Reshaping a nanobody against a Castellaniella ferredoxin

A lysine on one strand of this ferredoxin, from an unclassified Castellaniella, meets the starting nanobody's CDR3 loop through both a salt bridge and backbone hydrogen bonds. Nearby on the target lie more basic side chains and an aromatic patch. All structures and binding outcomes here come from computer prediction, and none from measurement.

Target sequence: MYIILTSKPGVYSATIRIGGTPIETYQYLFYGRCKAVFSLVRIDADIKIDIVEDTPPHIRNVVSSKFLDHFDTLDEARAELNHLVHFGGLDAVLQRCEPSGAVA

Starting nanobody: EVQLVESGGGLVQPGGSLRLSCAASGFTFSRYSMAWFRQAPGKEREFVAESISVTNIDYGASVVGRFTMSRDDSKNTVYLQMNSLRAEDTAVYYCAAEPLFSIARLEPYWGQGTLVTVSS

Predicted structure:
Amino acid sequence: MYIILTSKPGVYSATIRIGGTPIETYQYLFYGRCKAVFSLVRIDADIKIDIVEDTPPHIRNVVSSKFLDHFDTLDEARAELNHLVHFGGLDAVLQRCEPSGAVA
Amino acid sequence: EVQLVESGGGLVQPGGSLRLSCAASGFTFSRYSMAWFRQAPGKEREFVAESISVTNIDYGASVVGRFTMSRDDSKNTVYLQMNSLRAEDTAVYYCAAEPLFSIARLEPYWGQGTLVTVSS
């Protein structure tokens, strides 16, 4: 099954330590600026996700993937990602990229 | 209800200065990124500046060094100080607000805009 992890540059980073395999990574570009990075991650069972704020004091929250939407197929996860970024009339682009390494 | 109200637009000569304000209400201001965009007639809307926090501010390449954005969280207001204005800065200037910690809304909230005209 698949989940979508979200990081927002300059705001927070979502990372996983174990139990998930990143498959695809996308940049959300809004008027040419990267506003979010989405990672489609394959999981076999629910995992823990670290959410770390990018500014001091770097507040850390641990969230279980059981509270995230799960997708049976990669195509379903891709469709949901396109739905999240699709809104009328704006220069919004979802661009596949190499996985960005989040530094622990 | 989210409201963004821009003010301070007007007619100014090239090389002049102007200060825009955007008053915000209907949300927790410190939990939002605030931005300025502009749209000249017949052009696509263009990024001008974004304030993620009081100290984390980015600028578009066409305005860096000339425009200064600031935010006052106690007044729920952002400002855009525009110096060394040029004819190509003529546009409707829009305030935008986006939640920092939610993806439930990826489209920002927009104000109705304020017109800046740079003309001799």

That lysine is target Lys8. Each design makes replacements in the reference, the best nanobody so far.

1. Problem: Binder Leu100 touches target Lys8 and Val11, Phe101 lies against Val11, Tyr12 and Glu53, and Ala104 has no steady partner. What does p.Leu100Lys/p.Phe101Tyr/p.Ala104Lys do? Solution: The modelled interface improves, and this becomes the reference. Lys100 keeps the old contacts, Tyr101 loses Glu53, binder Ile52 leaves Val11, and Lys104 grazes target Asp69. Attraction to that acid may help, though no replacement is tested alone.

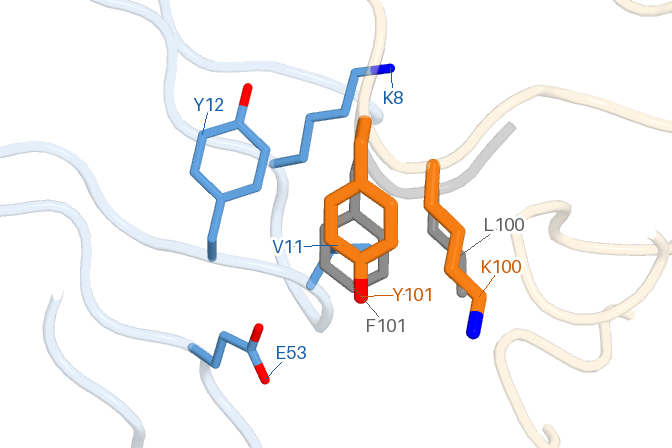
Replacements p.Phe101Tyr/p.Leu100Lys, old side chains gray and new ones orange, with target Lys8, Val11, Tyr12 and Glu53 in blue. Here and below, any dashes link polar atoms that lie close in one sampled model; the text counts only contacts that most of the models share.

2. Problem: Binder Glu107 rests on target Phe87, and Pro108 on Phe30. How does p.Glu107Leu/p.Pro108Met fare? Solution: It underperforms badly in silico, and the nanobody cannot be placed reliably. Greasy side chains might seem suited to aromatic partners, but proline's rigid ring may be needed to shape the loop.

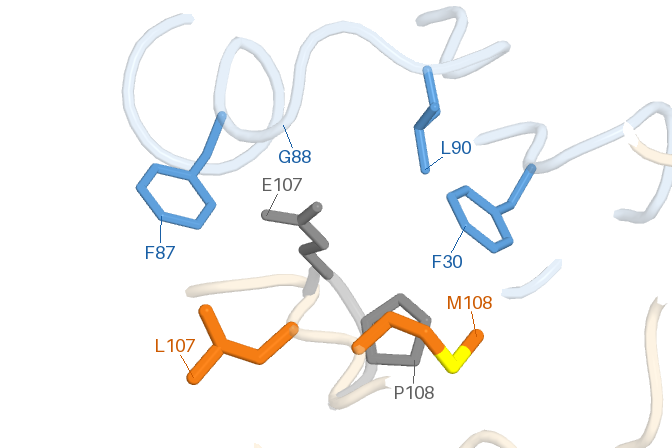
Replacements p.Glu107Leu/p.Pro108Met, overlaid on the reference pose, with target Phe30, Phe87 and Leu90.

3. Problem: Binder Lys100 and Ser102 make backbone hydrogen bonds to target Lys8, Lys100 also touches Val11, and Ile103 meets Thr6. What follows from p.Lys100Leu/p.Ser102Thr/p.Ile103Thr? Solution: Computed binding goes down, so the reference stays. All these contacts persist, leaving the decline unexplained.

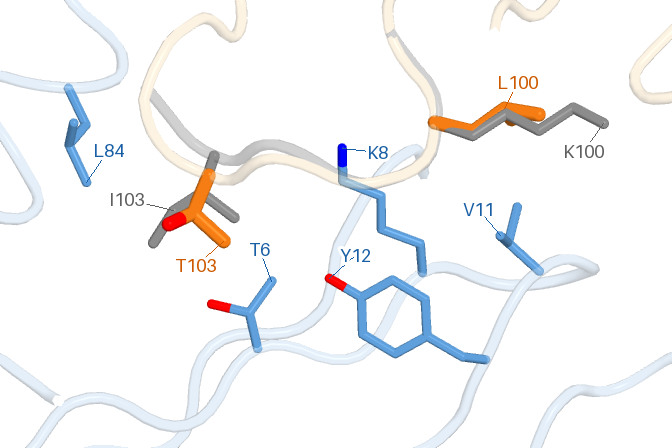
Replacements p.Lys100Leu/p.Ile103Thr beside target Thr6, Lys8 and Val11.

4. Problem: Binder Ile52 touches target Gly10, while Tyr101 covers Val11 and Tyr12. What is the effect of p.Ile52Val/p.Tyr101His? Solution: The pair is predicted to impair binding. Val52 shifts to Val11, His101 keeps both partners and hydrogen-bonds to target Glu53, and binder Asn56 bonds to the Gly10 backbone. The new polar bonds perhaps fail to repay the nonpolar surface lost with smaller side chains.

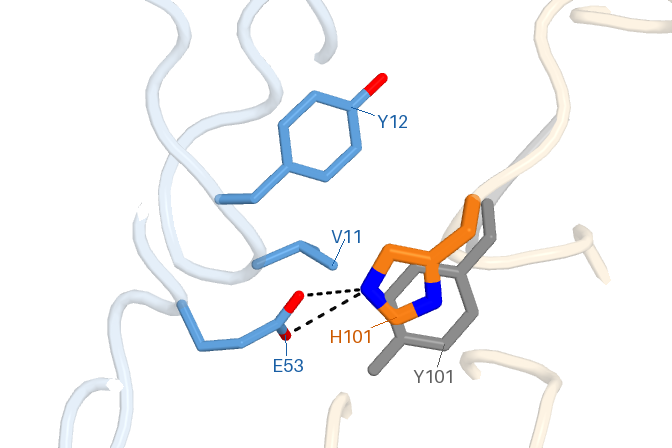
Replacement p.Tyr101His with target Val11, Tyr12 and Glu53.

5. Problem: Binder Asp58, in CDR2, forms a salt bridge with target Arg33, and Pro108 sits against Phe30. What happens with p.Asp58Ser/p.Pro108Ile? Solution: Computed binding falls steeply, and no dependable pose emerges. Losing the charge pair, the proline's constraint or both could be responsible.

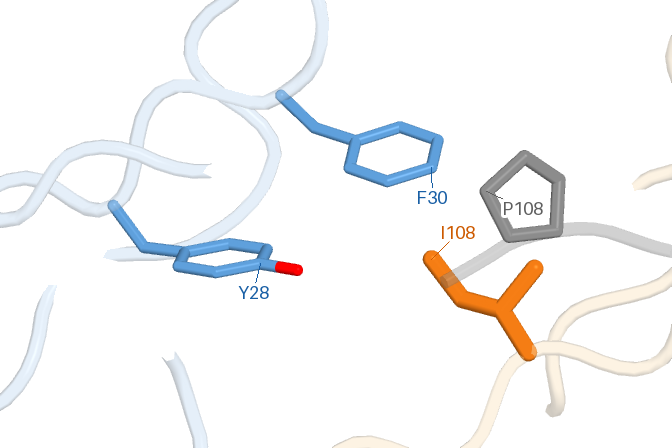
Replacement p.Pro108Ile near target Tyr28 and Phe30.

6. Problem: Binder Pro99 and Ser102 both hydrogen-bond to target Lys8 through the backbone. How does p.Pro99Ser/p.Ser102Asp compare? Solution: It outperforms the reference in silico and is carried forward. Ser99 keeps its bond, while Asp102 only brushes Lys8. The contacts here show no clear gain, although an acid near the lysine or a freer backbone might help.

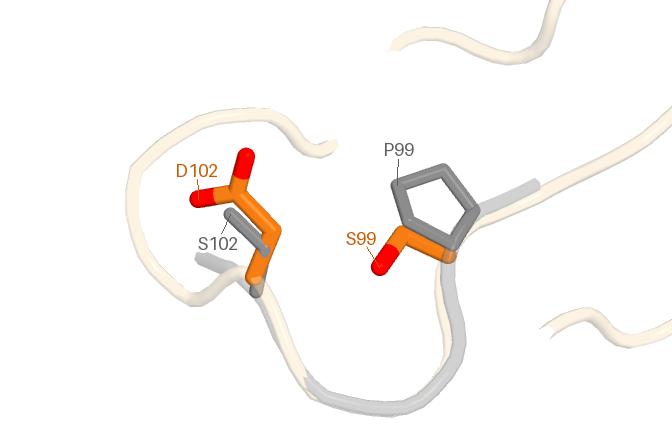
Replacements p.Pro99Ser/p.Ser102Asp, with no target residue close enough to draw.

7. Problem: Binder Glu98 forms a salt bridge with target Lys35, and Lys104 now forms one with Asp69. What comes of p.Glu98Ile/p.Lys104Ser? Solution: The modelled interface deteriorates sharply. Ile98 touches Lys35 without matching its charge, and Ser104 has no lasting contact. The missing charge pairs are the likely cause, in unknown shares.

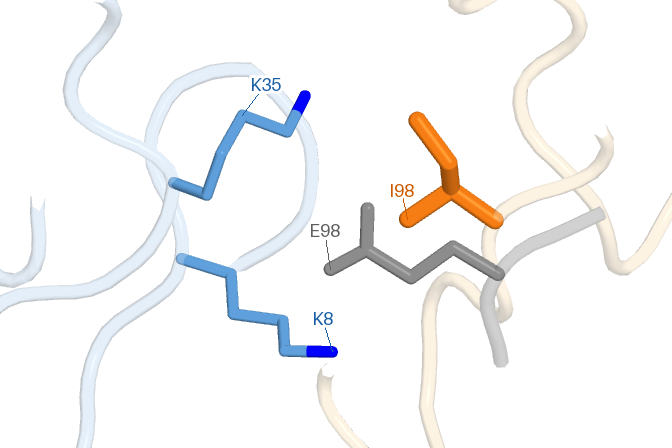
Replacement p.Glu98Ile with target Lys8 and Lys35.

8. Problem: Binder Tyr101 meets target Val11 and Tyr12, Asp102 skims Lys8, Ile103 touches Thr6, and Glu107 lies on Phe87. What does p.Tyr101Asp/p.Asp102Asn/p.Ile103Phe/p.Glu107Asp bring? Solution: The set is predicted to be very damaging. Phe103 and Asp107 keep their partners, and Asn102 gains a backbone bond to Lys8 as binder Lys100 loses its own. Asp101 disengages, suggesting that a small acid cannot stand in for the ring.

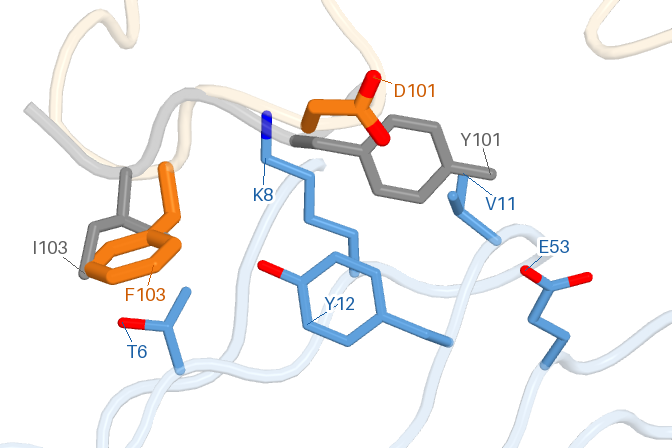
Replacements p.Ile103Phe/p.Tyr101Asp beside target Thr6, Val11 and Tyr12.

9. Problem: Binder Leu106 nestles among target Tyr28, Phe38, Leu84 and Val85, Pro108 touches Phe30 and Phe87, and Tyr101 meets Val11 and Tyr12. How does p.Tyr101Phe/p.Leu106Phe/p.Pro108Tyr perform? Solution: Computed binding drops greatly. Phe101 adds target Glu53, but Phe106 trades the helix residues Leu84 and Val85 for Lys8 and Ala36. Tyr108 loses Phe87, and binder Ile103 leaves target Thr6. The bulkier rings may push the loop out of its seat.

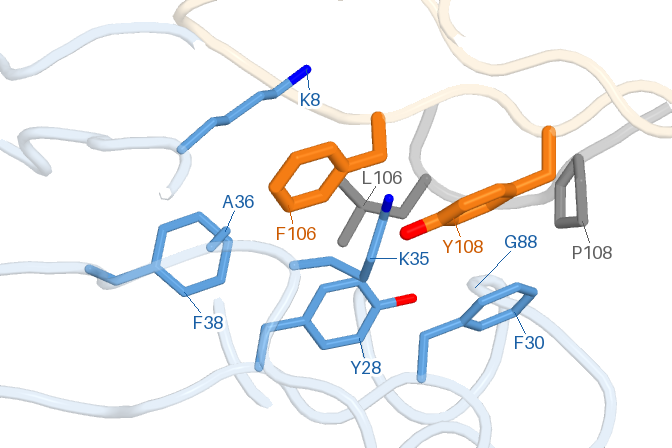
Replacements p.Leu106Phe/p.Pro108Tyr among target Lys8, Tyr28, Phe30 and Phe38.

10. Problem: Binder Lys100 contacts target Lys8 and Val11, and Lys104 pairs with Asp69. What if p.Lys100Leu/p.Lys104Ala restores the starting residues? Solution: This is predicted to impair binding severely. Leu100 retains the contacts, whereas Ala104 loses the salt bridge and just reaches target Leu84. That bridge probably matters, but Leu100 also appeared in design 3 and may share the cost.

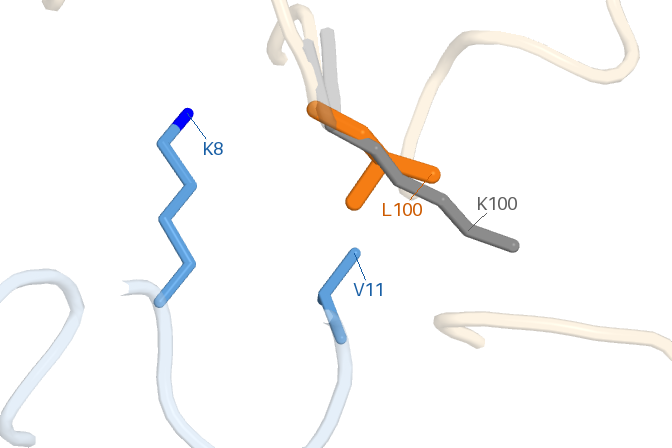
Replacement p.Lys100Leu with target Lys8 and Val11.

11. Problem: Binder Ser99 bonds to target Lys8, Tyr101 lies on Val11 and Tyr12, and Glu107 touches Phe87. Where does p.Ser99Gln/p.Tyr101Glu/p.Glu107Arg lead? Solution: It underperforms by a wide margin in silico. With no trustworthy pose to inspect, the lost ring and the charge reversal are only possible causes.

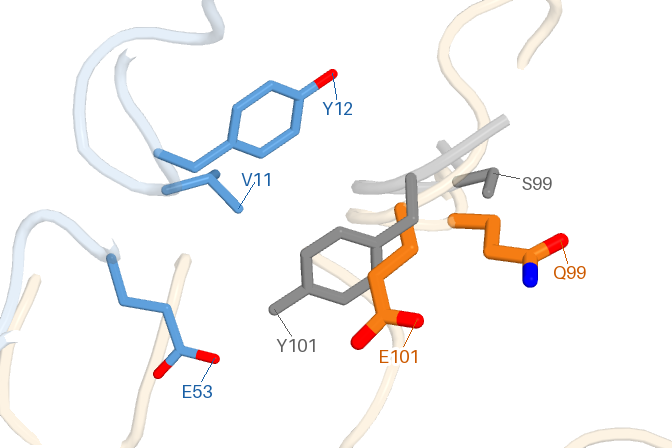
Replacements p.Tyr101Glu/p.Ser99Gln with target Val11, Tyr12 and Glu53.

12. Problem: Binder Tyr101 contacts target Val11 and Tyr12, and Ile103 leans on Thr6. What results from p.Tyr101Asn/p.Ile103Arg? Solution: The modelled interface deteriorates markedly. Asn101 finds no steady partner, and Arg103 merely skims target Thr6, Tyr12, Leu68 and Leu84. These polar side chains seem to exchange close packing for glancing contact.

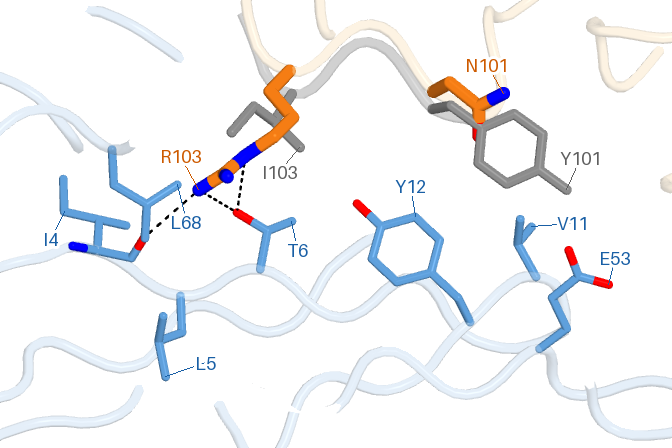
Replacements p.Ile103Arg/p.Tyr101Asn near target Thr6, Val11, Tyr12 and Leu68.

13. Problem: Binder Ser30 and Ser53 have no steady contacts, Asn56 grazes target Gly10, and Ile103 touches Thr6. What does p.Ser30Arg/p.Ser53Thr/p.Asn56Tyr/p.Ile103Pro do? Solution: Computed binding goes up, and all four replacements enter the reference. Tyr56 lies against target Gly10 and Thr55, Pro103 keeps Thr6, and binder Lys104 adds target Leu84, while Arg30 and Thr53 stay unengaged. The ring's broader surface and a stiffer CDR3 are both plausible contributors.

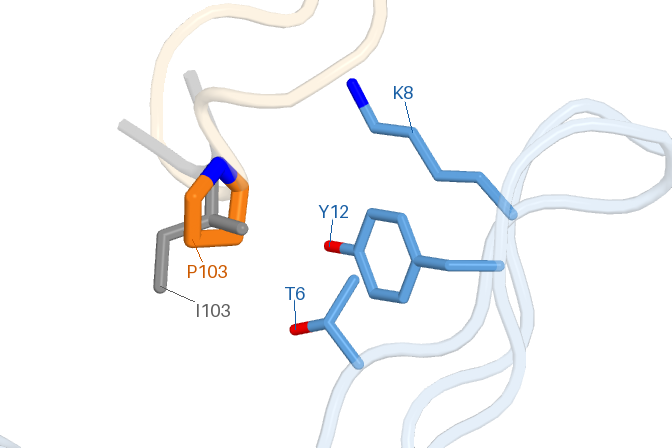
Replacement p.Ile103Pro with target Thr6, Lys8 and Tyr12.

14. Problem: Binder Asp58 and Glu98 pair with target Arg33 and Lys35 respectively, and Asp102 now has a backbone bond to Lys8. How does p.Asp58Asn/p.Glu98Asp/p.Asp102Glu fare? Solution: It is predicted to be highly damaging. Asp98 and Glu102 keep their bonds, but Asn58 scarcely reaches Arg33. Binder Arg105 takes over Lys100's bond to Lys8, Leu106 gains target Val85, and both Leu106 and Pro108 leave target Phe87. The lost salt bridge and a shifted loop may explain why such conservative replacements cost so much.

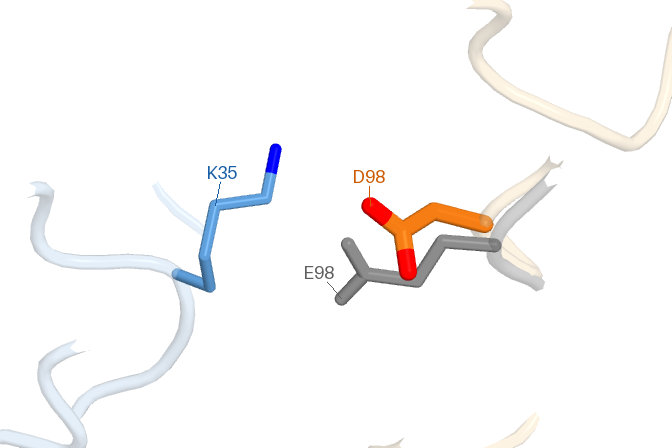
Replacement p.Glu98Asp beside target Lys35.

15. Problem: Binder Asp58 pairs with target Arg33, and Leu106 sits among Tyr28, Phe38, Leu84 and Phe87. What follows from p.Asp58Ser/p.Leu106Ile? Solution: Computed binding goes far down. Ser58 hydrogen-bonds to Arg33, and Ile106 swaps Leu84 and Phe87 for Val85. Binder Arg105 again displaces Lys100 at target Lys8, Pro108 leaves Phe87, and Trp110 gains target Leu90. A neutral hydroxyl probably substitutes poorly for the acid, and isoleucine's branching may fit the pocket less well.

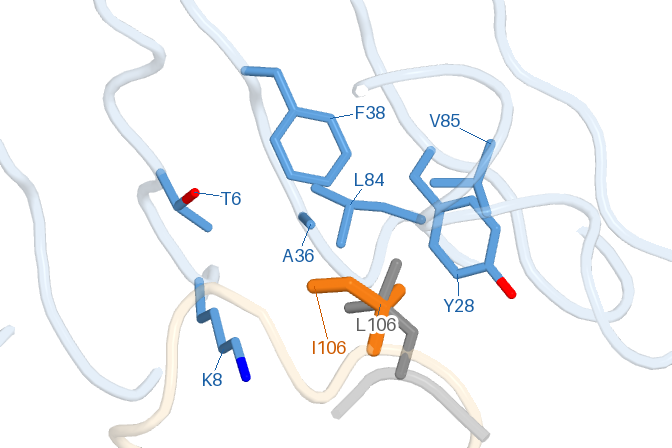
Replacement p.Leu106Ile among target Tyr28, Phe38, Leu84 and Val85.

16. Problem: Binder Asp58, Glu98 and Ser99 engage target Arg33, Lys35 and Lys8 in turn, and Leu106 fills the pocket by Tyr28. What happens with p.Asp58Ile/p.Glu98Met/p.Ser99Val/p.Leu106Lys? Solution: The design underperforms heavily in silico, with no convincing placement. Removing two acids while offering a charge to a nonpolar pocket likely mismatches both regions.

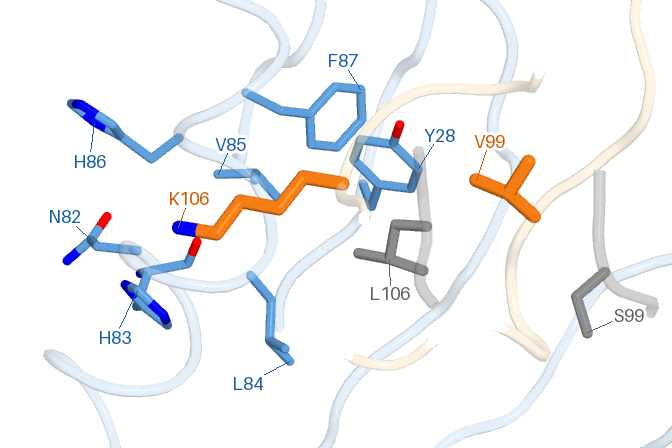
Replacements p.Leu106Lys/p.Ser99Val, overlaid on the reference pose, with target Tyr28, Leu84, Val85 and Phe87.

17. Problem: Binder Glu50 bridges target Arg33 and Lys35, Ile52 touches Gly10, and Tyr101 meets Val11 and Tyr12. What is the effect of p.Glu50Tyr/p.Ile52Leu/p.Tyr101His? Solution: It is predicted to impair binding greatly, and the pose becomes uncertain. Losing the acid between two basic residues is a likely cause, though design 4 also declined with changes at the other two positions.

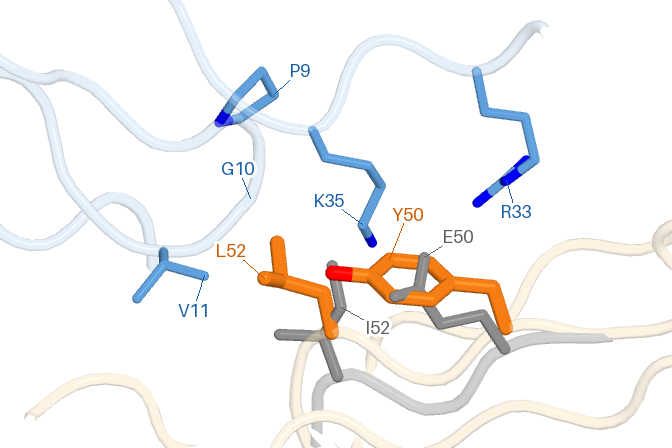
Replacements p.Ile52Leu/p.Glu50Tyr, overlaid on the reference pose, with target Gly10, Arg33 and Lys35.

18. Problem: Binder Ile52 and Tyr56 touch target Gly10, Tyr56 also reaches Thr55, Leu106 occupies the Tyr28 pocket, and Glu107 rests on Phe87. How does p.Ile52Leu/p.Tyr56Asn/p.Leu106Tyr/p.Glu107Met compare? Solution: Computed binding plunges, and no reliable arrangement is found. Tyr106 may crowd the pocket and Asn56 offers less surface, but the four effects cannot be separated.

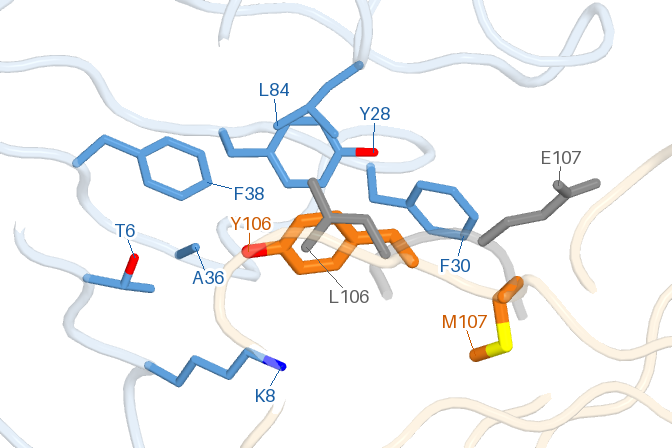
Replacements p.Leu106Tyr/p.Glu107Met near target Tyr28, Phe30, Phe38 and Leu84.

The best overall is design 13, which also carries the replacements of designs 1 and 6. It far outperforms the starting nanobody in silico, and its interface is predicted with confidence.

Final nanobody: EVQLVESGGGLVQPGGSLRLSCAASGFTFRRYSMAWFRQAPGKEREFVAESITVTYIDYGASVVGRFTMSRDDSKNTVYLQMNSLRAEDTAVYYCAAESKYDPKRLEPYWGQGTLVTVSS

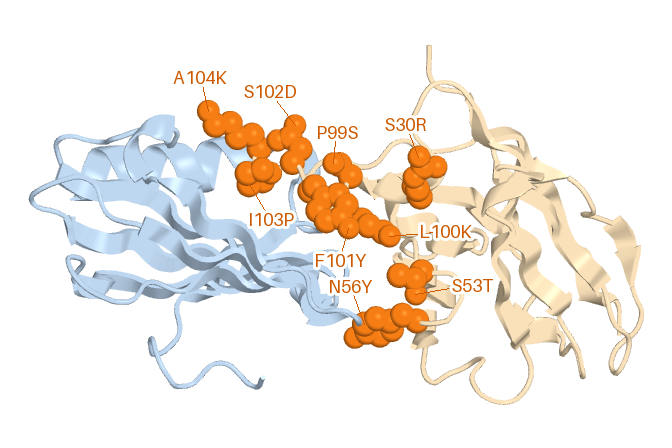
The final complex, with the target pale blue, the binder pale orange and side chains that differ from the start as orange spheres.

For this target, the predictions favor matching charges: binder Glu50, Asp58 and Glu98 facing target Arg33 and Lys35, and binder Lys104 facing Asp69. Target Lys8 is served by backbone hydrogen bonds from binder Ser99, Lys100 and Asp102, so loop shape probably counts there.

They also favor closely fitted packing: binder Leu106 among target Tyr28, Phe38, Leu84 and Phe87, Pro108 on Phe30 and Phe87, Tyr101 over Val11 and Tyr12, Pro103 at Thr6, and Tyr56 against Gly10 and Thr55. The binder's framework Phe37 and Trp110, never varied, cover target Phe30 and Tyr31.

Because replacements always came in groups, each preference is an inference. The predictions argue against removing the paired charges, putting small polar or acidic residues at binder position 101, giving position 106 a ring, a charge or different branching, and replacing Pro108.